Side-chain chemistry of a nanobody against a bacterial SnoaL-like polyketide cyclase

This site on a bacterial SnoaL-like polyketide cyclase mixes helical leucines and a glycine with arginines, glutamates and a histidine. A binder must cover the nonpolar surface without stripping water from charged groups that it cannot partner.

Target sequence: MDRTEKRSAREVLDDHLKESQTGSVEADLARNYAEDVVVLMRGEAHHGHEGVRGLARLLRQELPDASFEYGSCVVASEFGFLEWSGRGGQAYVKDGADSYVIREGKIVAQTIHYTVQRSSAS

Starting nanobody: QLQLVESGGGLVQPGGSLRLSCEASGSISSILDMAWYRQAPGKQRELVAWIFSDGTTIYADSVKGRFTISRDNAKNTVYLQMNSLRPEDTAIYYCAAFTDPKGYSLDHWGKGTPVTVSS

Here is the predicted structure of the unmutated complex.
């Protein structure tokens, strides 16, 4: 059985979310992201696996040693939508929202929105 | 081995401009992304602007439209053009470079350059 091309959109999204919490960025890219993926965030388009790596570098700096909580996670046809929150260091996110287009067992497009807030200093 | 040296800070009146520079030396071919951060007294260090290896940029909301990050690869230098400065921009500004291909930690920080916007 061809393992990656036969996964449903739900299976790809679930694996991506698991890898985001416990795996490496490289494992997630290899299993779940198309080589030509496009990710839209904060007014810019980020291309390919290197685009995803750059966004992962940024997120890790913004939320060091982050823990994530996934809220609603909806899959319809090839489309996914995730609401999430996260906390790392003295920073947190309450408004995380990602959308996905998943085709032939790979994420081909993603949008990302989140606002980094910091805990009250005292 | 990678060294980052900031310059261009100083005292300026509200509405004024400054251009910060950060010259990298040493293992410069390993640099992927660069960024400017700032830390005001009594506050935590915060991202101001980030420039990715492909030249795309991200800005803190508080500086969008006023600040511009750019790179000059021939001089191994990243800049922060700061226009329309406000008293709340007063901080020590730090240059940072990311060399880890896995992208998860800062490798080097400069010592910072102070910027004071007098009210």

Numbering is sequential along each chain, not by an antibody scheme, and residues are the binder's unless marked as the target's. All structures and outcomes here come from computation, not from an assay.

At the start, CDR2 residues W50 and F52 lie against the target helix spanning G54 to Q61, while CDR1 meets target R57 and CDR3 meets target R60 and Q61. Each variant is compared with the parent sequence, the best design so far, and its substitutions carry forward only if it improves on that parent.

1. Q: Is predicted binding lost with F52→T + T56→F? A: Yes, it declines sharply. F52 rests on target H46, G54, L55 and L58, while T56 grazes the target strand from E44 to H46. The variant has no reliable modelled placement. Threonine probably covers too little of the nonpolar patch, though added bulk at 56 may also hurt.

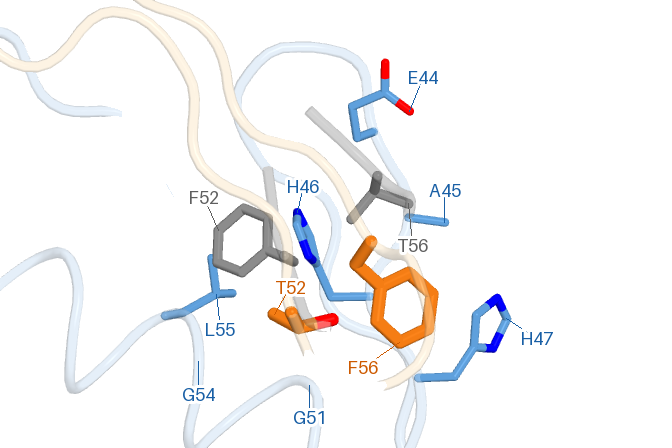
F52→T + T56→F near target E44, H46, G54 and L55, with old side chains gray, new ones orange and target residues blue. Each close-up shows one of several predicted models, with close polar atoms joined by dashes; a bond that most other predictions lack is treated as absent in the text.

2. Q: Is the D33→E + F52→D variant worth pursuing for binding? A: No, it is predicted to bind far worse. D33 forms a salt bridge with target R57, and glutamate keeps that charge but lengthens its reach. Aspartate at 52 offers a carboxylate to leucines, which seems the likelier reason that no convincing complex forms.

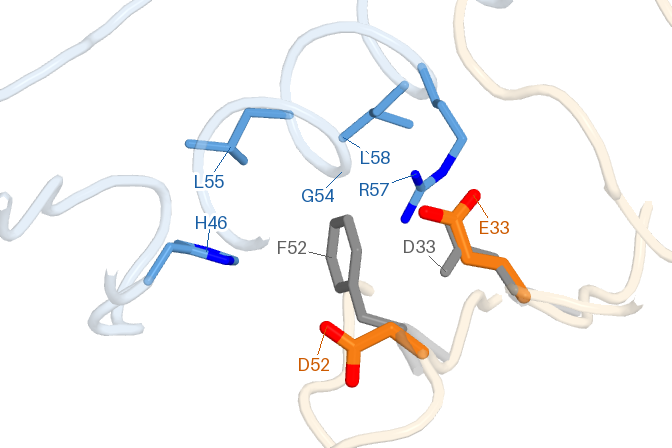
D33→E + F52→D overlaid on the parent's pose, beside target H46, L55, R57 and L58.

3. Q: True or false: I28→T + P101→E would boost predicted affinity. A: True, it goes up, and this variant becomes the parent sequence. I28 in CDR1 has no steady target contact, P101 in CDR3 only brushes target R53 and R57, and neither replacement makes a lasting contact. Elsewhere, I58 gains packing against target L58, although D33 and D100 now sit near like charges, target E50 and E26 respectively. Direct contacts do not explain the gain, which may reflect altered loop shape.

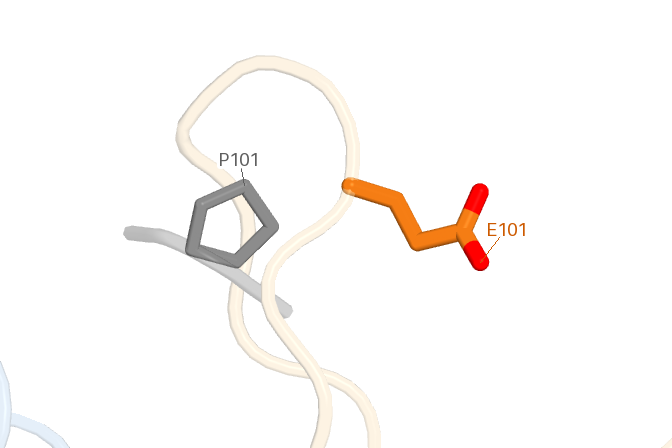
P101→E, with the old binder overlaid on the new pose and no target residue near enough to draw.

4. Q: Does the F52→M + S53→M variant gain or lose affinity? A: It loses a great deal of predicted affinity. The parent's S53 hydrogen-bonds to target E50, which a methionine side chain cannot do. At 52, methionine stays nonpolar but lacks the flat, rigid ring. Either loss could explain why the binder's position becomes uncertain.

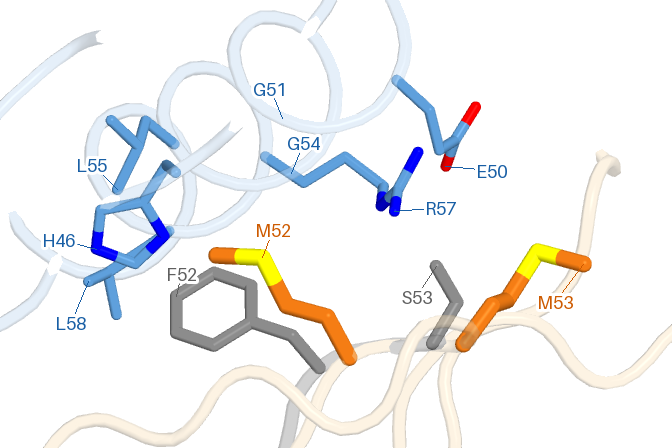
F52→M + S53→M with target H46, E50, G54, L55 and L58.

5. Q: Is binding lost with T57→N + I58→D? A: Yes, modelled binding falls steeply. T57 only skims target E44, whereas I58 packs against target R42 and L58. Aspartate could in principle pair with the arginine, but no dependable complex emerges, suggesting that nonpolar packing matters more here.

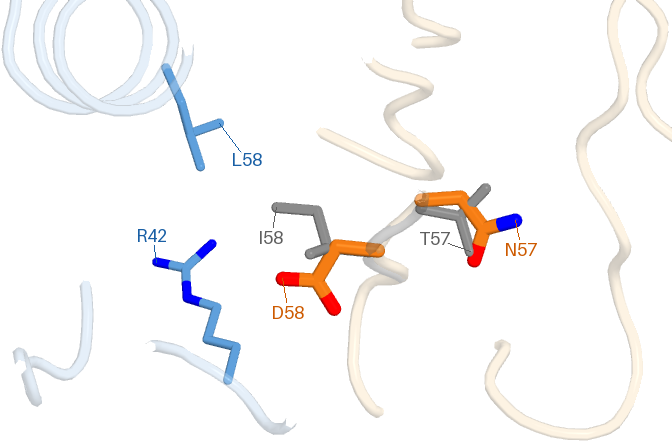
T57→N + I58→D overlaid on the parent's pose, beside target R42 and L58.

6. Q: Is F52→M + T57→Q worth pursuing for binding? A: No, it is expected to bind much more weakly. T57 has little contact to lose, so suspicion falls on removing the ring that spans target H46 and the helix. Both variants with M52 fail to settle on the target, although neither isolates that substitution.

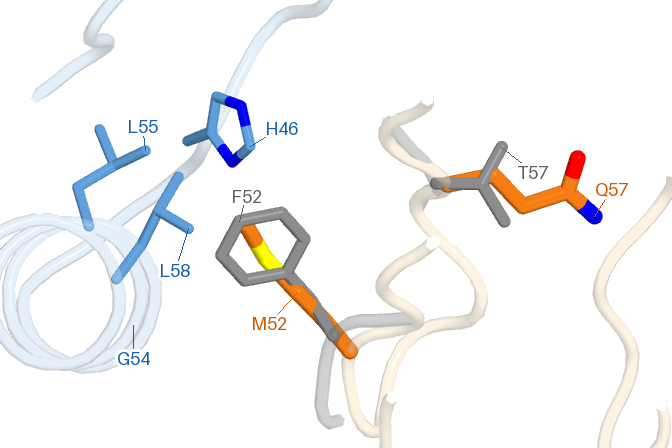
F52→M + T57→Q on the parent's pose, with target H46, G54, L55 and L58.

7. Q: True or false: L32→F + D107→N would boost affinity. A: False; computed affinity drops heavily. L32 leans on target R57, and D107 lightly touches target Q61. A ring may fit less well at 32, or losing a charge may disturb CDR3, but without a trustworthy pose the cause stays open.

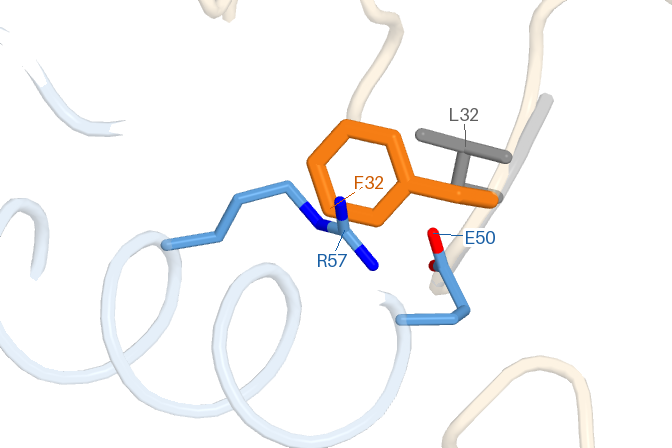
L32→F on the parent's pose, near target E50 and R57.

8. Q: Does D33→Q + T57→R gain or lose affinity? A: It loses predicted affinity by a wide margin. Glutamine removes the like charge near target E50, but also the salt bridge to target R57. Arginine at 57 might attract target E44, yet no clear binding mode appears. The salt bridge plausibly outweighs both potential benefits.

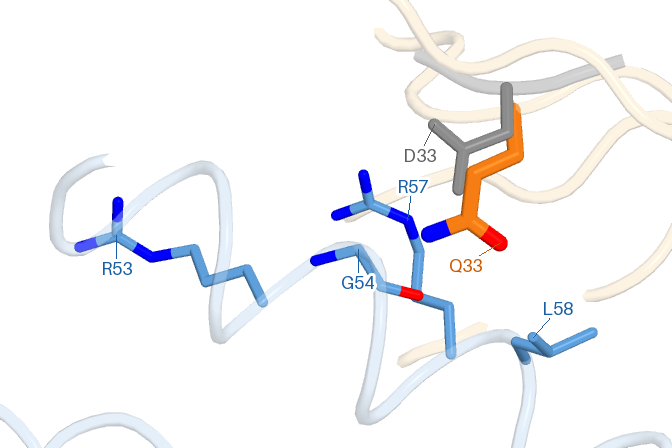
D33→Q on the parent's pose, near target R53, G54, R57 and L58.

9. Q: Is binding lost with L32→D + F98→R? A: Yes, predicted binding declines severely. L32 and F98 lie against target R57 and Q61 respectively, and with both charged the binder has no settled position. Even polar target side chains offer surface for packing, and charged replacements probably cost too much to dehydrate.

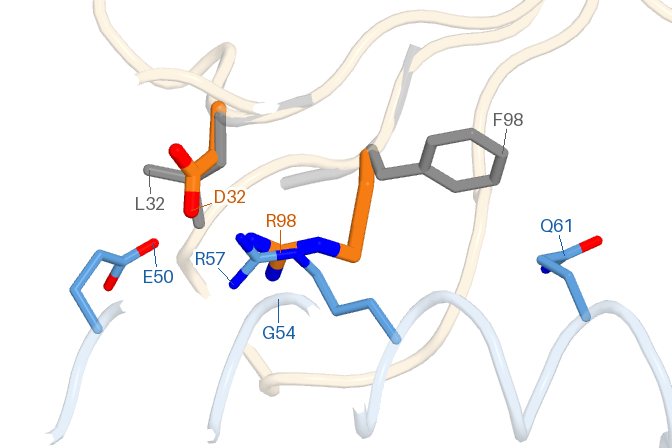
L32→D + F98→R on the parent's pose, with target E50, G54, R57 and Q61.

10. Q: Is S53→A + F98→D worth pursuing for binding? A: No, its modelled binding is far worse. Alanine lacks the hydroxyl that bonds to target E50, and aspartate lacks the broad face that covers target Q61. The complex becomes uncertain, perhaps through both losses together.

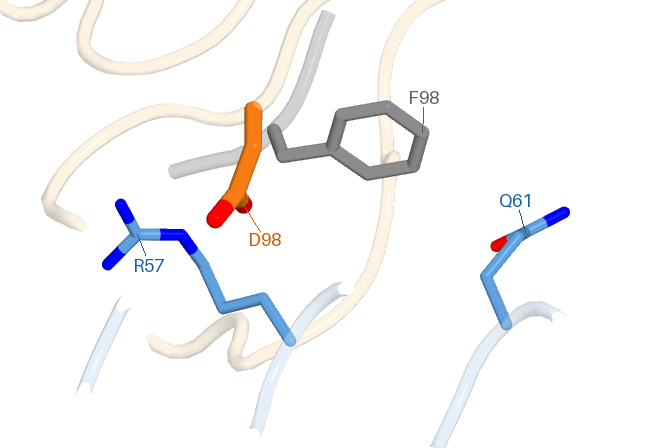
F98→D beside target R57 and Q61.

11. Q: True or false: L32→D + T56→S would boost affinity. A: False; predicted affinity goes far down. In this parent, T56 packs against target E44 and H46, and serine would offer them one methyl group fewer. D32 again comes with no credible pose, suggesting that an opposite charge cannot simply replace leucine's packing on target R57.

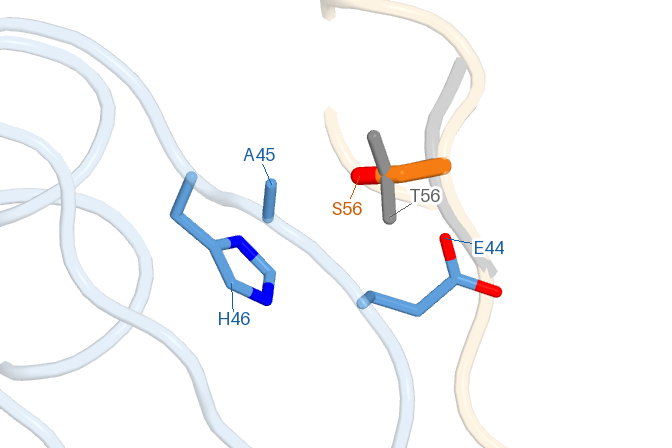
T56→S on the parent's pose, beside target E44, A45 and H46.

12. Q: Does S53→N + D54→G gain or lose affinity? A: It gains a great deal of predicted affinity and becomes the parent sequence. N53 keeps the hydrogen bond to target E50 and adds packing against it, probably through the amide's longer reach. Binder position 54 has no steady contact before or after, but glycine may ease the CDR2 turn and removes a negative charge from a loop facing glutamates. The two contributions cannot be separated.

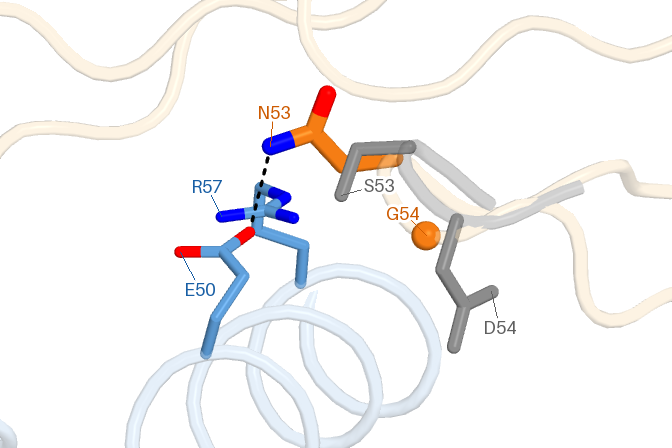
S53→N + D54→G with target E50 and R57.

13. Q: Is binding lost with T56→V + F98→Q? A: Yes, computed binding weakens greatly. Valine keeps threonine's shape but offers no hydroxyl beside target E44 and H46, while glutamine removes the ring from target Q61. As with arginine and aspartate at 98, no reliable complex results, which fits a need for phenylalanine's packing.

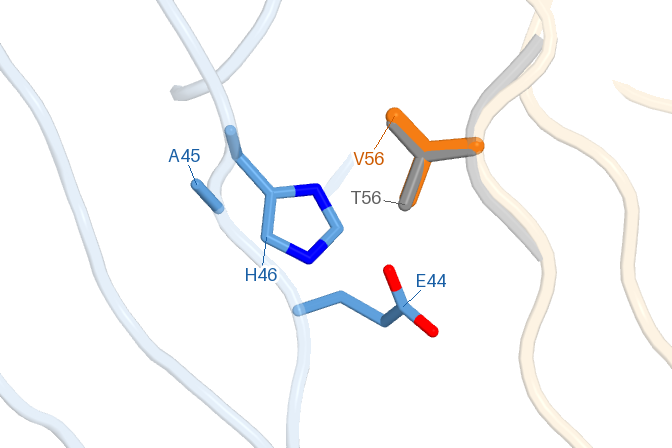
T56→V on the parent's pose, near target E44, A45 and H46.

14. Q: Is D33→Q + W50→M worth pursuing for binding? A: No, it is predicted to bind far less well. W50 spreads across target R57, L58 and Q61, more than methionine is likely to cover. Target R57 would also lose its salt bridge, and this double loss may be why the binder finds no definite seat.

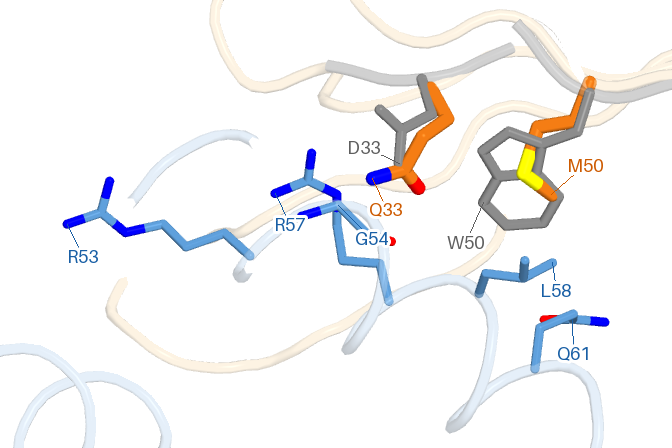
D33→Q + W50→M on the parent's pose, with target R53, R57, L58 and Q61.

15. Q: True or false: F52→D + N53→A would boost affinity. A: False; expected affinity plunges. Alanine cannot reproduce N53's hydrogen bond to target E50, and aspartate suits target L55 and L58 poorly. Every variant lacking F52 leaves the pose unresolved, pointing to that ring as an anchor.

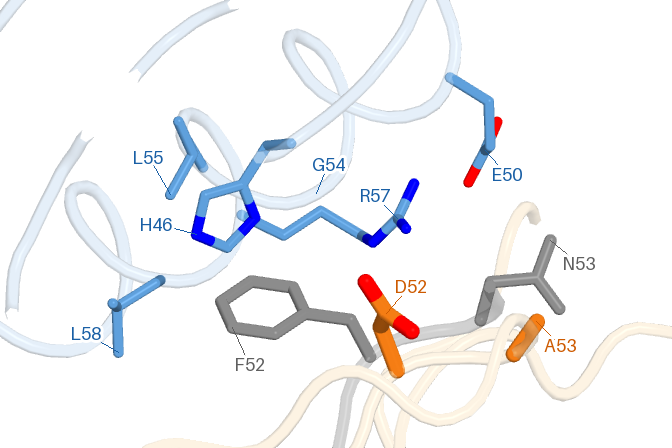
F52→D + N53→A on the parent's pose, with target H46, E50, L55 and L58.

16. Q: Does T56→F + S105→T gain or lose affinity? A: It loses much of its predicted affinity. Where T56 packs against target E44 and H46, F56 merely grazes target E44 to H47. Position 105 shifts its packing from target R60 to R57, and I58 loses its hold on target L58. The larger ring may displace CDR2, though T105 could share the blame.

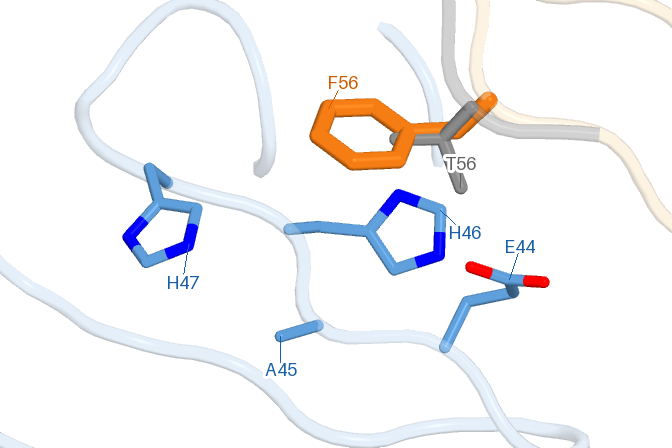
T56→F beside target E44, A45, H46 and H47.

17. Q: Is binding lost with L32→Y + D100→N? A: Yes, predicted binding declines. Y32 still packs on target R57, so a ring can be accommodated here. N100 removes the like charge near target E26 but makes no steady contact, and S105 loses its packing on target R60. That loss may outweigh the relief from repulsion.

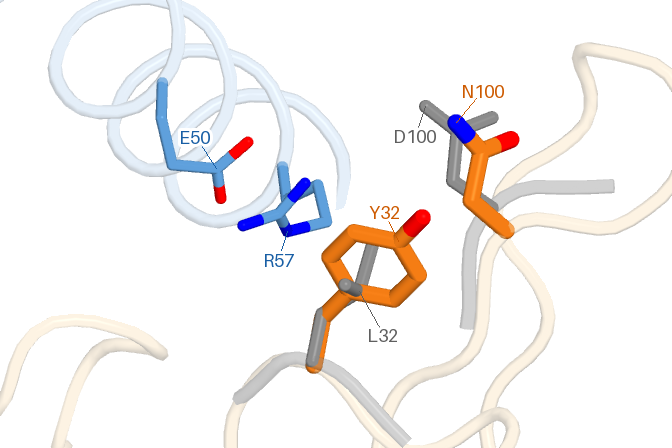
L32→Y + D100→N with target E50 and R57.

The best design carries I28→T + P101→E + S53→N + D54→G and is predicted to bind far better than the start.

Final sequence: QLQLVESGGGLVQPGGSLRLSCEASGSTSSILDMAWYRQAPGKQRELVAWIFNGGTTIYADSVKGRFTISRDNAKNTVYLQMNSLRPEDTAIYYCAAFTDEKGYSLDHWGKGTPVTVSS

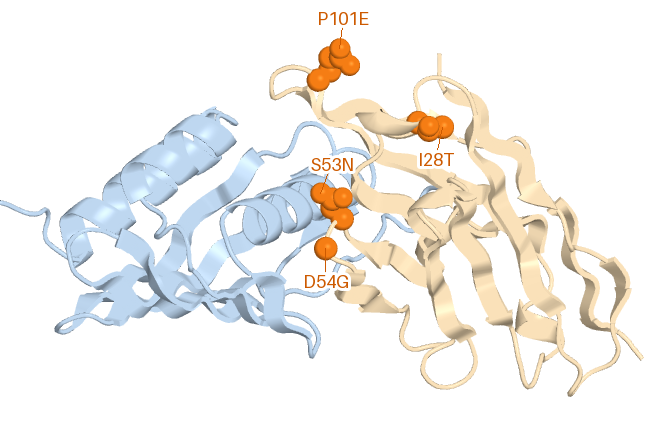
The whole final complex, with the target pale blue, the binder pale orange and side chains that differ from the start as orange spheres.

The predictions favor aromatic cover for the target helix: W50 on target R57, L58 and Q61, F52 on target G54, L55, L58 and nearby H46, and F98 on target Q61. They favor giving target R57 both nonpolar packing from L32 and a salt bridge from D33. In CDR2, they prefer an amide at 53 for target E50 together with glycine at 54, compact threonine at 56 against the target strand, and nonpolar I58 against target R42 and L58. S105 meets target R60, and the unvaried framework residue Q44 meets target Q90, R118 and S119.

Because substitutions come in pairs, these individual preferences are inferences. On that basis, the predictions argue against removing the aromatic rings, charging the nonpolar positions, neutralizing D33, giving up the hydrogen bond at 53 or adding bulk at 56.